Researcher: A tyrosine on a helix of the cell filamentation protein Fic lies in the site that this 76-residue minibinder covers.

The target sequence is: MNMKGEIILYQTENGQTKIEVVLDNETVWLNQSQMVELFQTSKQNVSLHIRNVFKEGELVEGSVVKEYLTTAKDGKNYKTKYYNLDVIISIGYRVKSHRGTQFRIWATQQLCKAK

The starting binder is: SPIVEITLELSDGRRVRARVDPEVIRYALRGFRLAQRRLERARRSGDRRDIAEAREYLEMAERDIELMLRLFAEPQ

Modelled complex:
Amino acid sequence: MNMKGEIILYQTENGQTKIEVVLDNETVWLNQSQMVELFQTSKQNVSLHIRNVFKEGELVEGSVVKEYLTTAKDGKNYKTKYYNLDVIISIGYRVKSHRGTQFRIWATQQLCKAK
Amino acid sequence: SPIVEITLELSDGRRVRARVDPEVIRYALRGFRLAQRRLERARRSGDRRDIAEAREYLEMAERDIELMLRLFAEPQ
């Protein structure tokens, strides 16, 4: 993870959720597992809504999806898809989670500080 | 980065006017516009369940943009 972009920790108010968020290209990025943790829902639900966001034409993949190389526990590098704040917001609405709102407020504050 | 006046018409007929740097709230504003388009598509399809879901989505986006304006726009 010595990549471009900065990693910043998101914590919920009660401290139960901690997510390492990638700050890159003036936005924030999460992978699918991080969205599962953020929204406290199933992998299947997040995967369904990601597919539907693009299938329904709400968002277009271009600038809202990117791949990063991540190092797994076995020491090997894998390409993992990360989704920017537009996708995170849309998934939050689809799963009807107020956690998306809190995450967005935090992300906005971080992006304002980074200038 | 310049502060501008924006006016948003909400689905319940209210108007929200605020002075804000649109860059600061761009993701919330974009989410609101996407929610409006989702409702327009659902209405054209005529599917009642899609329309109901798109309305709920828009209402969430409206609450979020109002909160973001309260937090980041100039005080009234």

How do they meet?

Modeller: The structures and every shift in binding come from computation, not from experiment. That tyrosine, target Y93, lies against Y57, M60, A61 and D64 of binder helix 2. Further along, binder L67, M68, L71 and F72 cover the target helix bearing R104, I105, T108 and Q109. On helix 1, binder Y27 and R30 meet the region around target D86.

Researcher: What does R38->W do, in helix 1?

Modeller: It is predicted to destabilize the complex. The arginine sits near a like charge, target R94, and tryptophan packs against that residue instead. However, the binder shifts and loses polar links, including the salt bridge from its E56 to target K96. Those losses may outweigh any relief from repulsion.

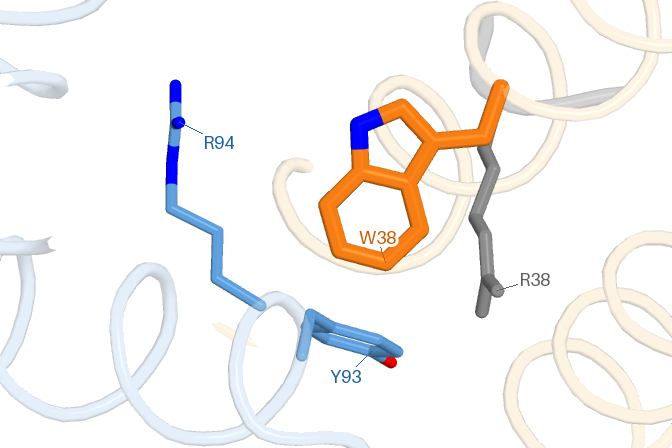
R38->W beside target Y93 and R94, with the old binder overlaid on the new pose, the old side chain gray, the new orange and target residues blue. These views use one predicted model apiece and draw its polar contacts as dashes; a bond that most other predictions lack is treated as absent in the text.

Researcher: And L34->V + D64->E?

Modeller: Predicted binding is reduced. In the baseline, binder L34 touches target L59, while binder D64 hydrogen-bonds to target Y93 and T101 and forms a salt bridge with R104. The variant cannot be placed reliably. Both mutations preserve chemical character but alter reach, so fit may matter at either position.

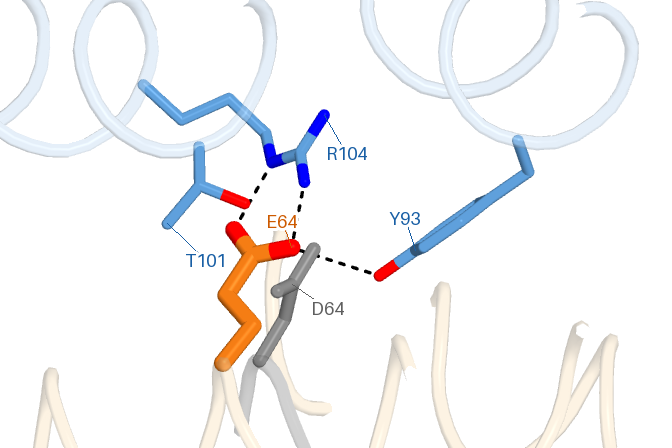
D64->E with target Y93, T101 and R104.

Researcher: How does V24->L + R41->Q + D64->N fare?

Modeller: This combination lowers predicted binding. In a shifted pose, the uncharged N64 rests against target I105, without the aspartate's hydrogen bonds or salt bridge. Binder position 24 loses target C112, and Q41 finds no stable partner. The missing negative charge is a plausible cause, though this round does not isolate it.

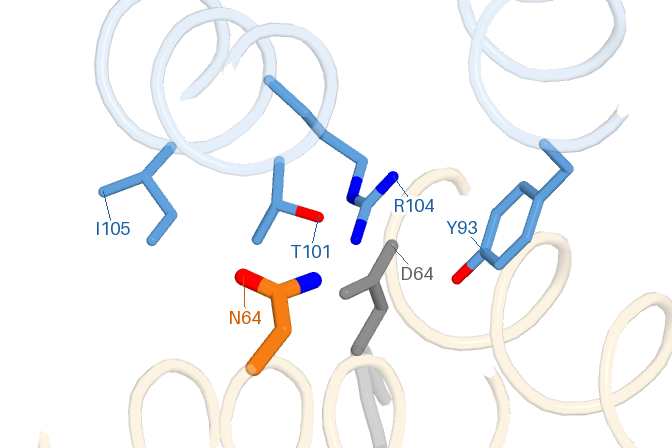
D64->N among target Y93, T101, R104 and I105.

Researcher: What about A28->F + R41->S + M60->R?

Modeller: Together they are predicted to destabilize the complex. Binder F28 gains packing against target R104, while S41 has no lasting contact. Binder R60 keeps target K96 and hydrogen-bonds to the backbone of S97, but gives up methionine's contact with Y93. Uncovering that ring could be part of the cost.

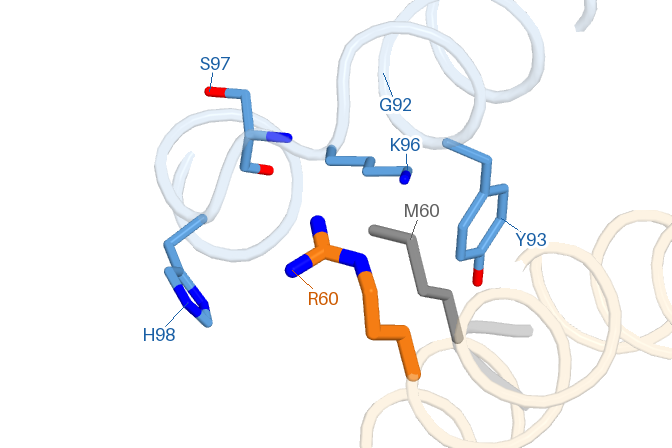
M60->R with target G92, Y93, K96, S97 and H98.

Researcher: What comes of A28->V + L34->I + R37->H, all in helix 1?

Modeller: Predicted binding is improved, and this becomes the baseline. Binder I34 trades target L59 for E58, D86 and I89. Binder V28 only grazes target R104, as alanine does, and position 37 still has no steady partner. Elsewhere, binder R26 gains a salt bridge with target E26. Repacking around the branched isoleucine may help, but the credit belongs to the set.

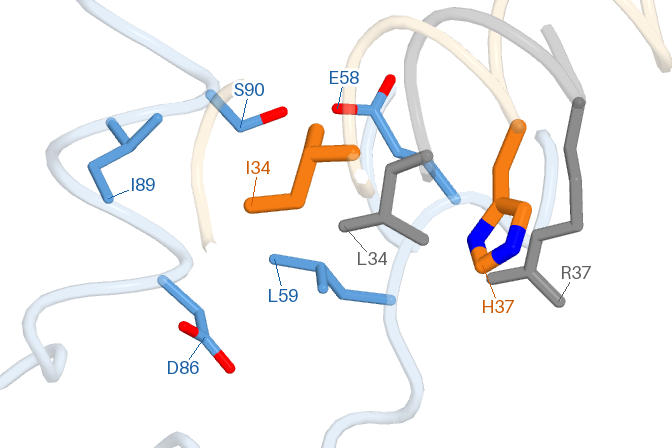
L34->I + R37->H with target E58, L59, D86, I89 and S90.

Researcher: On that baseline, what does D64->L do?

Modeller: It is predicted to destabilize the complex greatly. Leucine resembles aspartate in shape but can supply neither the hydrogen bond to target T101 nor the salt bridge to R104, and no dependable binding arrangement emerges. As a lone mutation, it suggests that this spot needs its polar interactions.

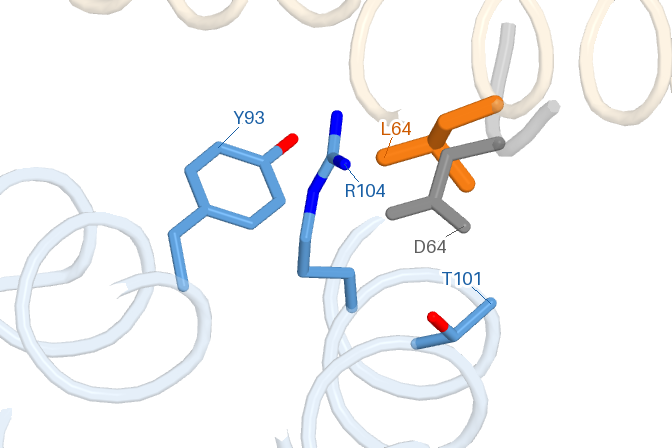
D64->L overlaid on the baseline pose, with target Y93, T101 and R104.

Researcher: And R41->A?

Modeller: Predicted binding falls. In this baseline, binder R41 hydrogen-bonds to the backbone of target E56 and lies against G57. Alanine holds neither contact, presumably because it lacks both the reach and the side-chain donors.

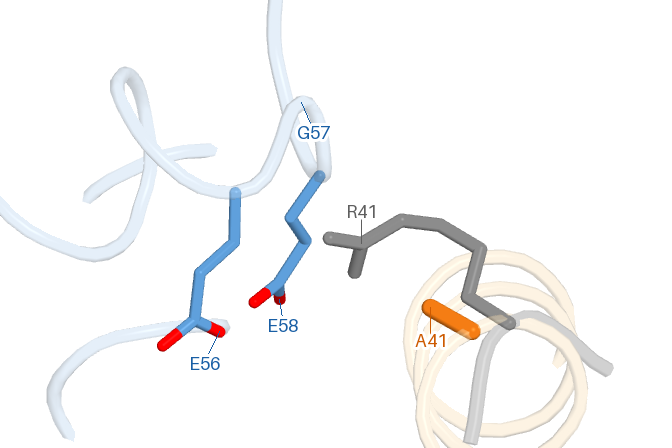
R41->A near target E56, G57 and E58.

Researcher: What happens with R30->M?

Modeller: It is predicted to stabilize the complex and is carried forward. The salt bridge to target D86 goes, but methionine keeps the packing against D86 and I89, adds L85, and makes a backbone hydrogen bond to target R104. Binder I34 moves from target D86 and I89 toward L59. A flexible nonpolar chain seems to suit this partly hydrophobic patch well enough to offset the lost charge pair.

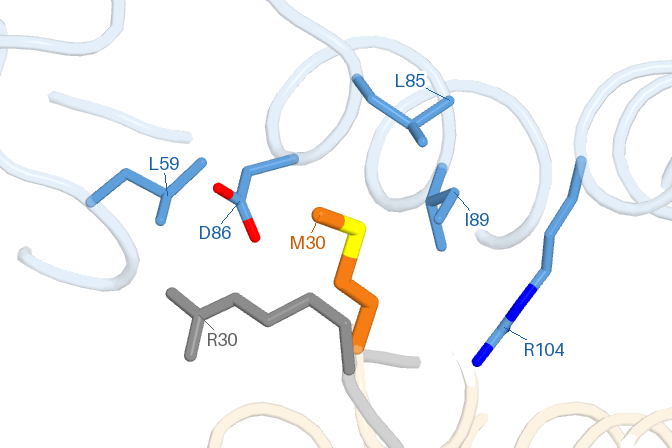
R30->M with target L59, L85, D86, I89 and R104.

Researcher: How about E56->W + D64->S, in binder helix 2?

Modeller: Predicted binding is sharply reduced. Binder W56 still touches target K96, and binder S64 still hydrogen-bonds to target Y93 and T101, but their salt bridges to K96 and R104 are gone, as is the packing at 64. Binder E53 picks up target K96 instead. Hydrogen bonds alone appear insufficient, although either mutation could contribute.

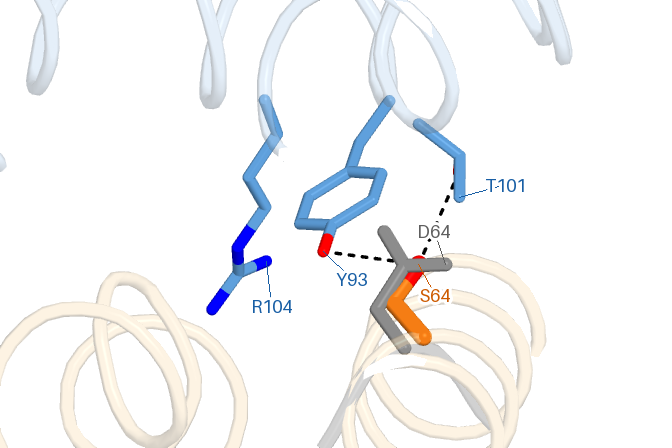
D64->S beside target Y93, T101 and R104.

Researcher: What does L29->M change?

Modeller: Predicted binding is essentially unchanged, so the baseline keeps leucine. Either side chain merely brushes target R104, which probably leaves little to gain or lose. Binder Y27 drops a contact with target C112 at no evident cost.

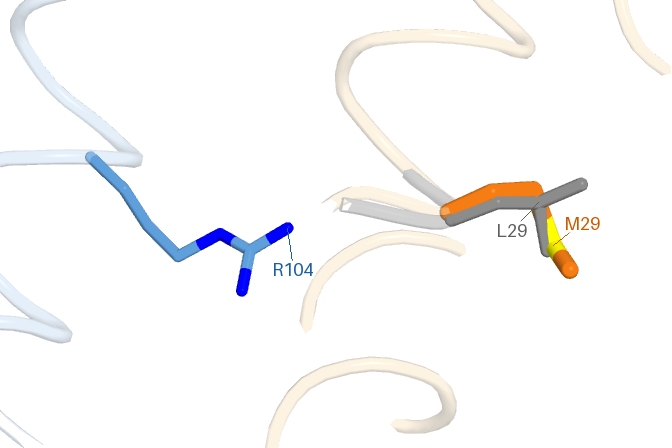
L29->M with target R104.

Researcher: And L29->A + Y57->R + F72->Y?

Modeller: The set is predicted to destabilize the complex severely, leaving the binder's position uncertain. In the baseline, binder Y57 lies against target Y93, and binder F72 against target T108 and Q109. Arginine removes an aromatic ring and puts positive charge near target R94, while tyrosine adds a hydroxyl at 72. Either might hurt, and trimming binder L29 cannot be excluded.

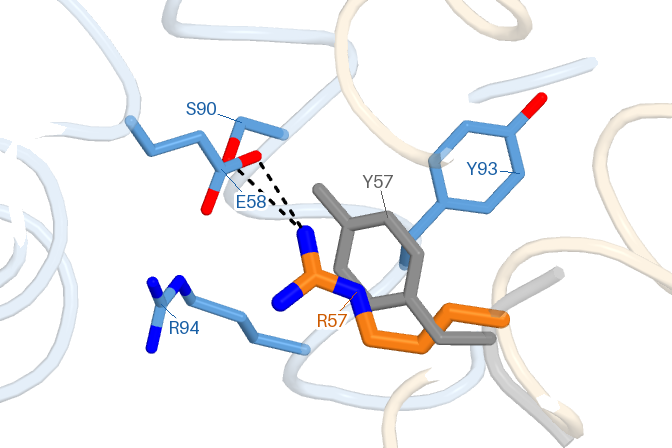
Y57->R with target E58, S90, Y93 and R94.

Researcher: What is the result of D64->Q + F72->S?

Modeller: A large drop in predicted binding. Glutamine removes the charge that pairs with target R104, and serine removes the ring covering target T108 and Q109. There is no trustworthy model of the new contacts, so these explanations rest on the old ones.

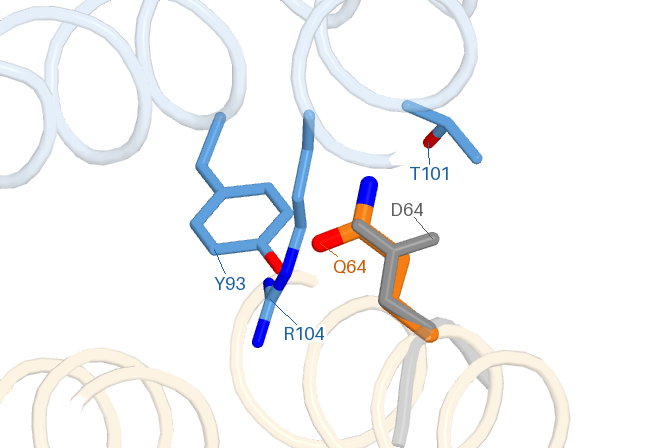
D64->Q superimposed on the baseline pose, with target Y93, T101 and R104.

Researcher: How does M68->Y do on its own?

Modeller: Predicted binding is greatly reduced. Binder M68 nestles against target R104, I105 and T108, whereas the tyrosine variant has no convincing placement. The rigid ring might fit poorly, or its hydroxyl might be buried without a partner. This round cannot distinguish the two.

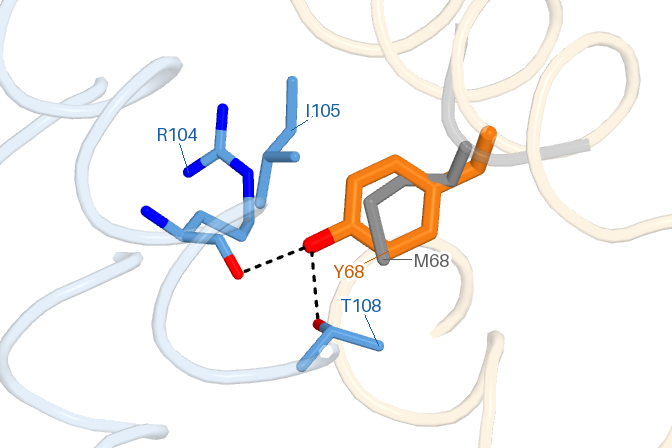
M68->Y against target R104, I105 and T108.

Researcher: What about L29->M + R38->Q + F72->W?

Modeller: They are predicted to destabilize the complex strongly, and the new interface is unresolved. Since L29->M alone is neutral, suspicion falls on the others. Tryptophan may be too bulky against target T108 and Q109. Glutamine removes a like charge near target R94, so the old contacts offer no clear reason for harm at binder position 38.

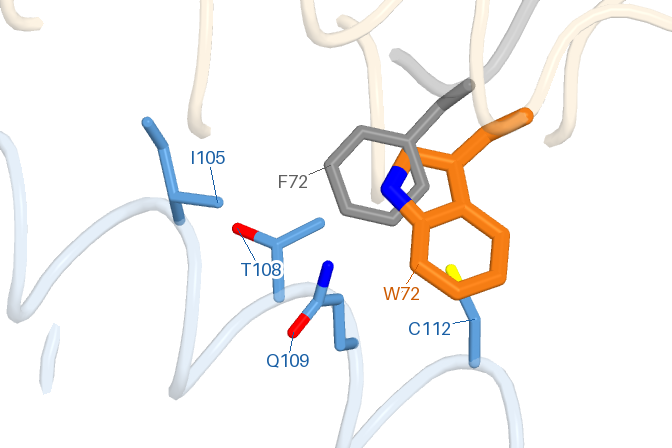
F72->W with target I105, T108, Q109 and C112.

Researcher: And R26->Y + F72->E?

Modeller: Predicted binding drops steeply, with no reliable bound structure. Tyrosine cannot preserve the salt bridge from binder R26 to target E26. Glutamate places a charge where phenylalanine covers target T108 and Q109, and stripping water from a charge is costly. Both may contribute.

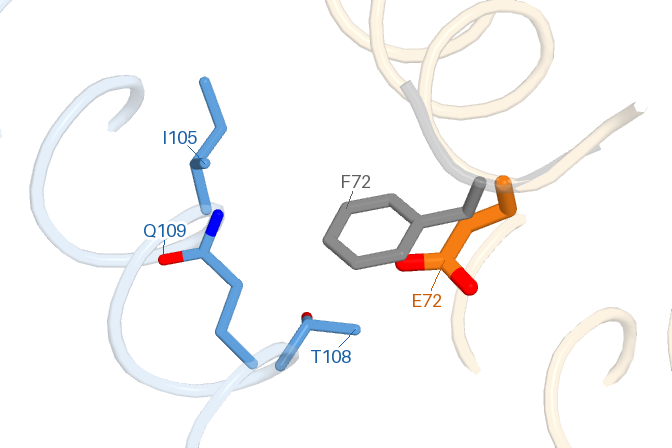
F72->E laid over the baseline pose, with target I105, T108 and Q109.

Researcher: What follows from M30->R + M68->F?

Modeller: The pair is predicted to stabilize the complex and becomes the baseline. Binder R30 regains its salt bridge with target D86, while binder F68 meets target R104, I105 and T108, just as methionine does. With arginine restored, only F68 separates this design from the baseline before R30->M, which it surpasses, so phenylalanine earns credit in that background. A ring evidently fits, which points to the hydroxyl as tyrosine's likely problem.

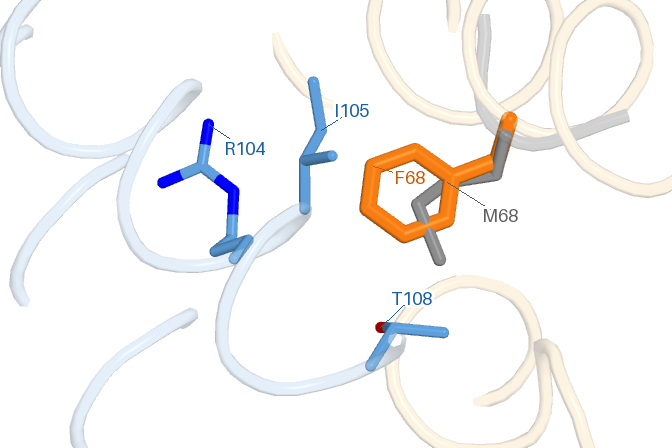
M68->F against target R104, I105 and T108.

Researcher: What does R38->L do there?

Modeller: Predicted binding is reduced by a wide margin. Although still near target R94, binder R38 forms salt bridges with target E56 and E58 in this baseline. Leucine can make neither, and the variant settles into no clear pose. Attraction to those acids seems to outweigh the neighbouring repulsion.

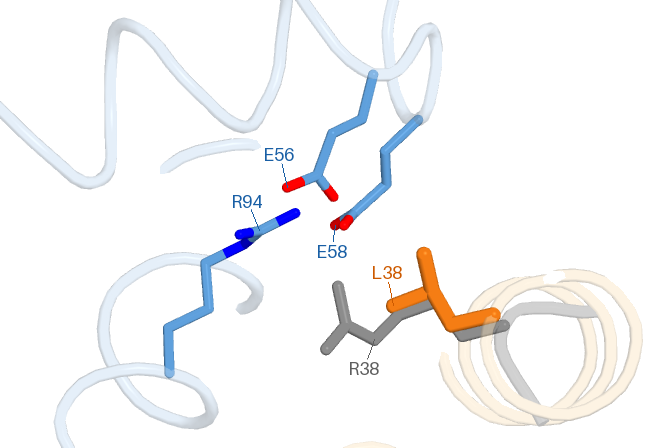
R38->L overlaid on the baseline pose, with target E56, E58 and R94.

Researcher: Which design is best overall?

Modeller: The one carrying A28->V + L34->I + R37->H + M68->F. Its predicted binding is much improved over the start, and its interface is modelled with confidence.

Its sequence is: SPIVEITLELSDGRRVRARVDPEVIRYVLRGFRIAQHRLERARRSGDRRDIAEAREYLEMAERDIELFLRLFAEPQ

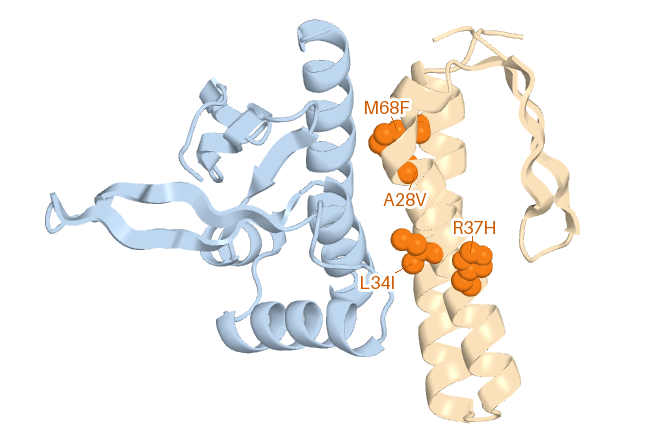
The whole final complex, with the target pale blue, the binder pale orange and side chains that differ from the start as orange spheres.

Researcher: So what does this target want from a binder?

Modeller: On helix 2, the predictions favor a short acid surrounded by nonpolar packing. Binder D64 links target Y93 and R104. Every variant replacing it fares worse, even with glutamate, though only leucine is tested alone. Binder Y57 and M60 cover target Y93, and binder E56 pairs with target K96. Binder L67, F68 and L71 gather around target I105, with phenylalanine preferred at 68 and tyrosine strongly disfavored. Binder F72 appears worth keeping against target T108 and Q109, although its replacements all come with other mutations.

On helix 1, the predictions favor arginines at 38 and 41, facing the acidic stretch around target E56 and E58. Binder Y27 lies against target T27, L85 and D86, and position 30 can use either arginine for a salt bridge or methionine for packing. Binder V28, I34 and H37 are supported only as a group. The changes to avoid are making position 64 hydrophobic, adding polarity to the rings at 68 and probably 72, and removing the charge at 38 merely because a like charge sits nearby.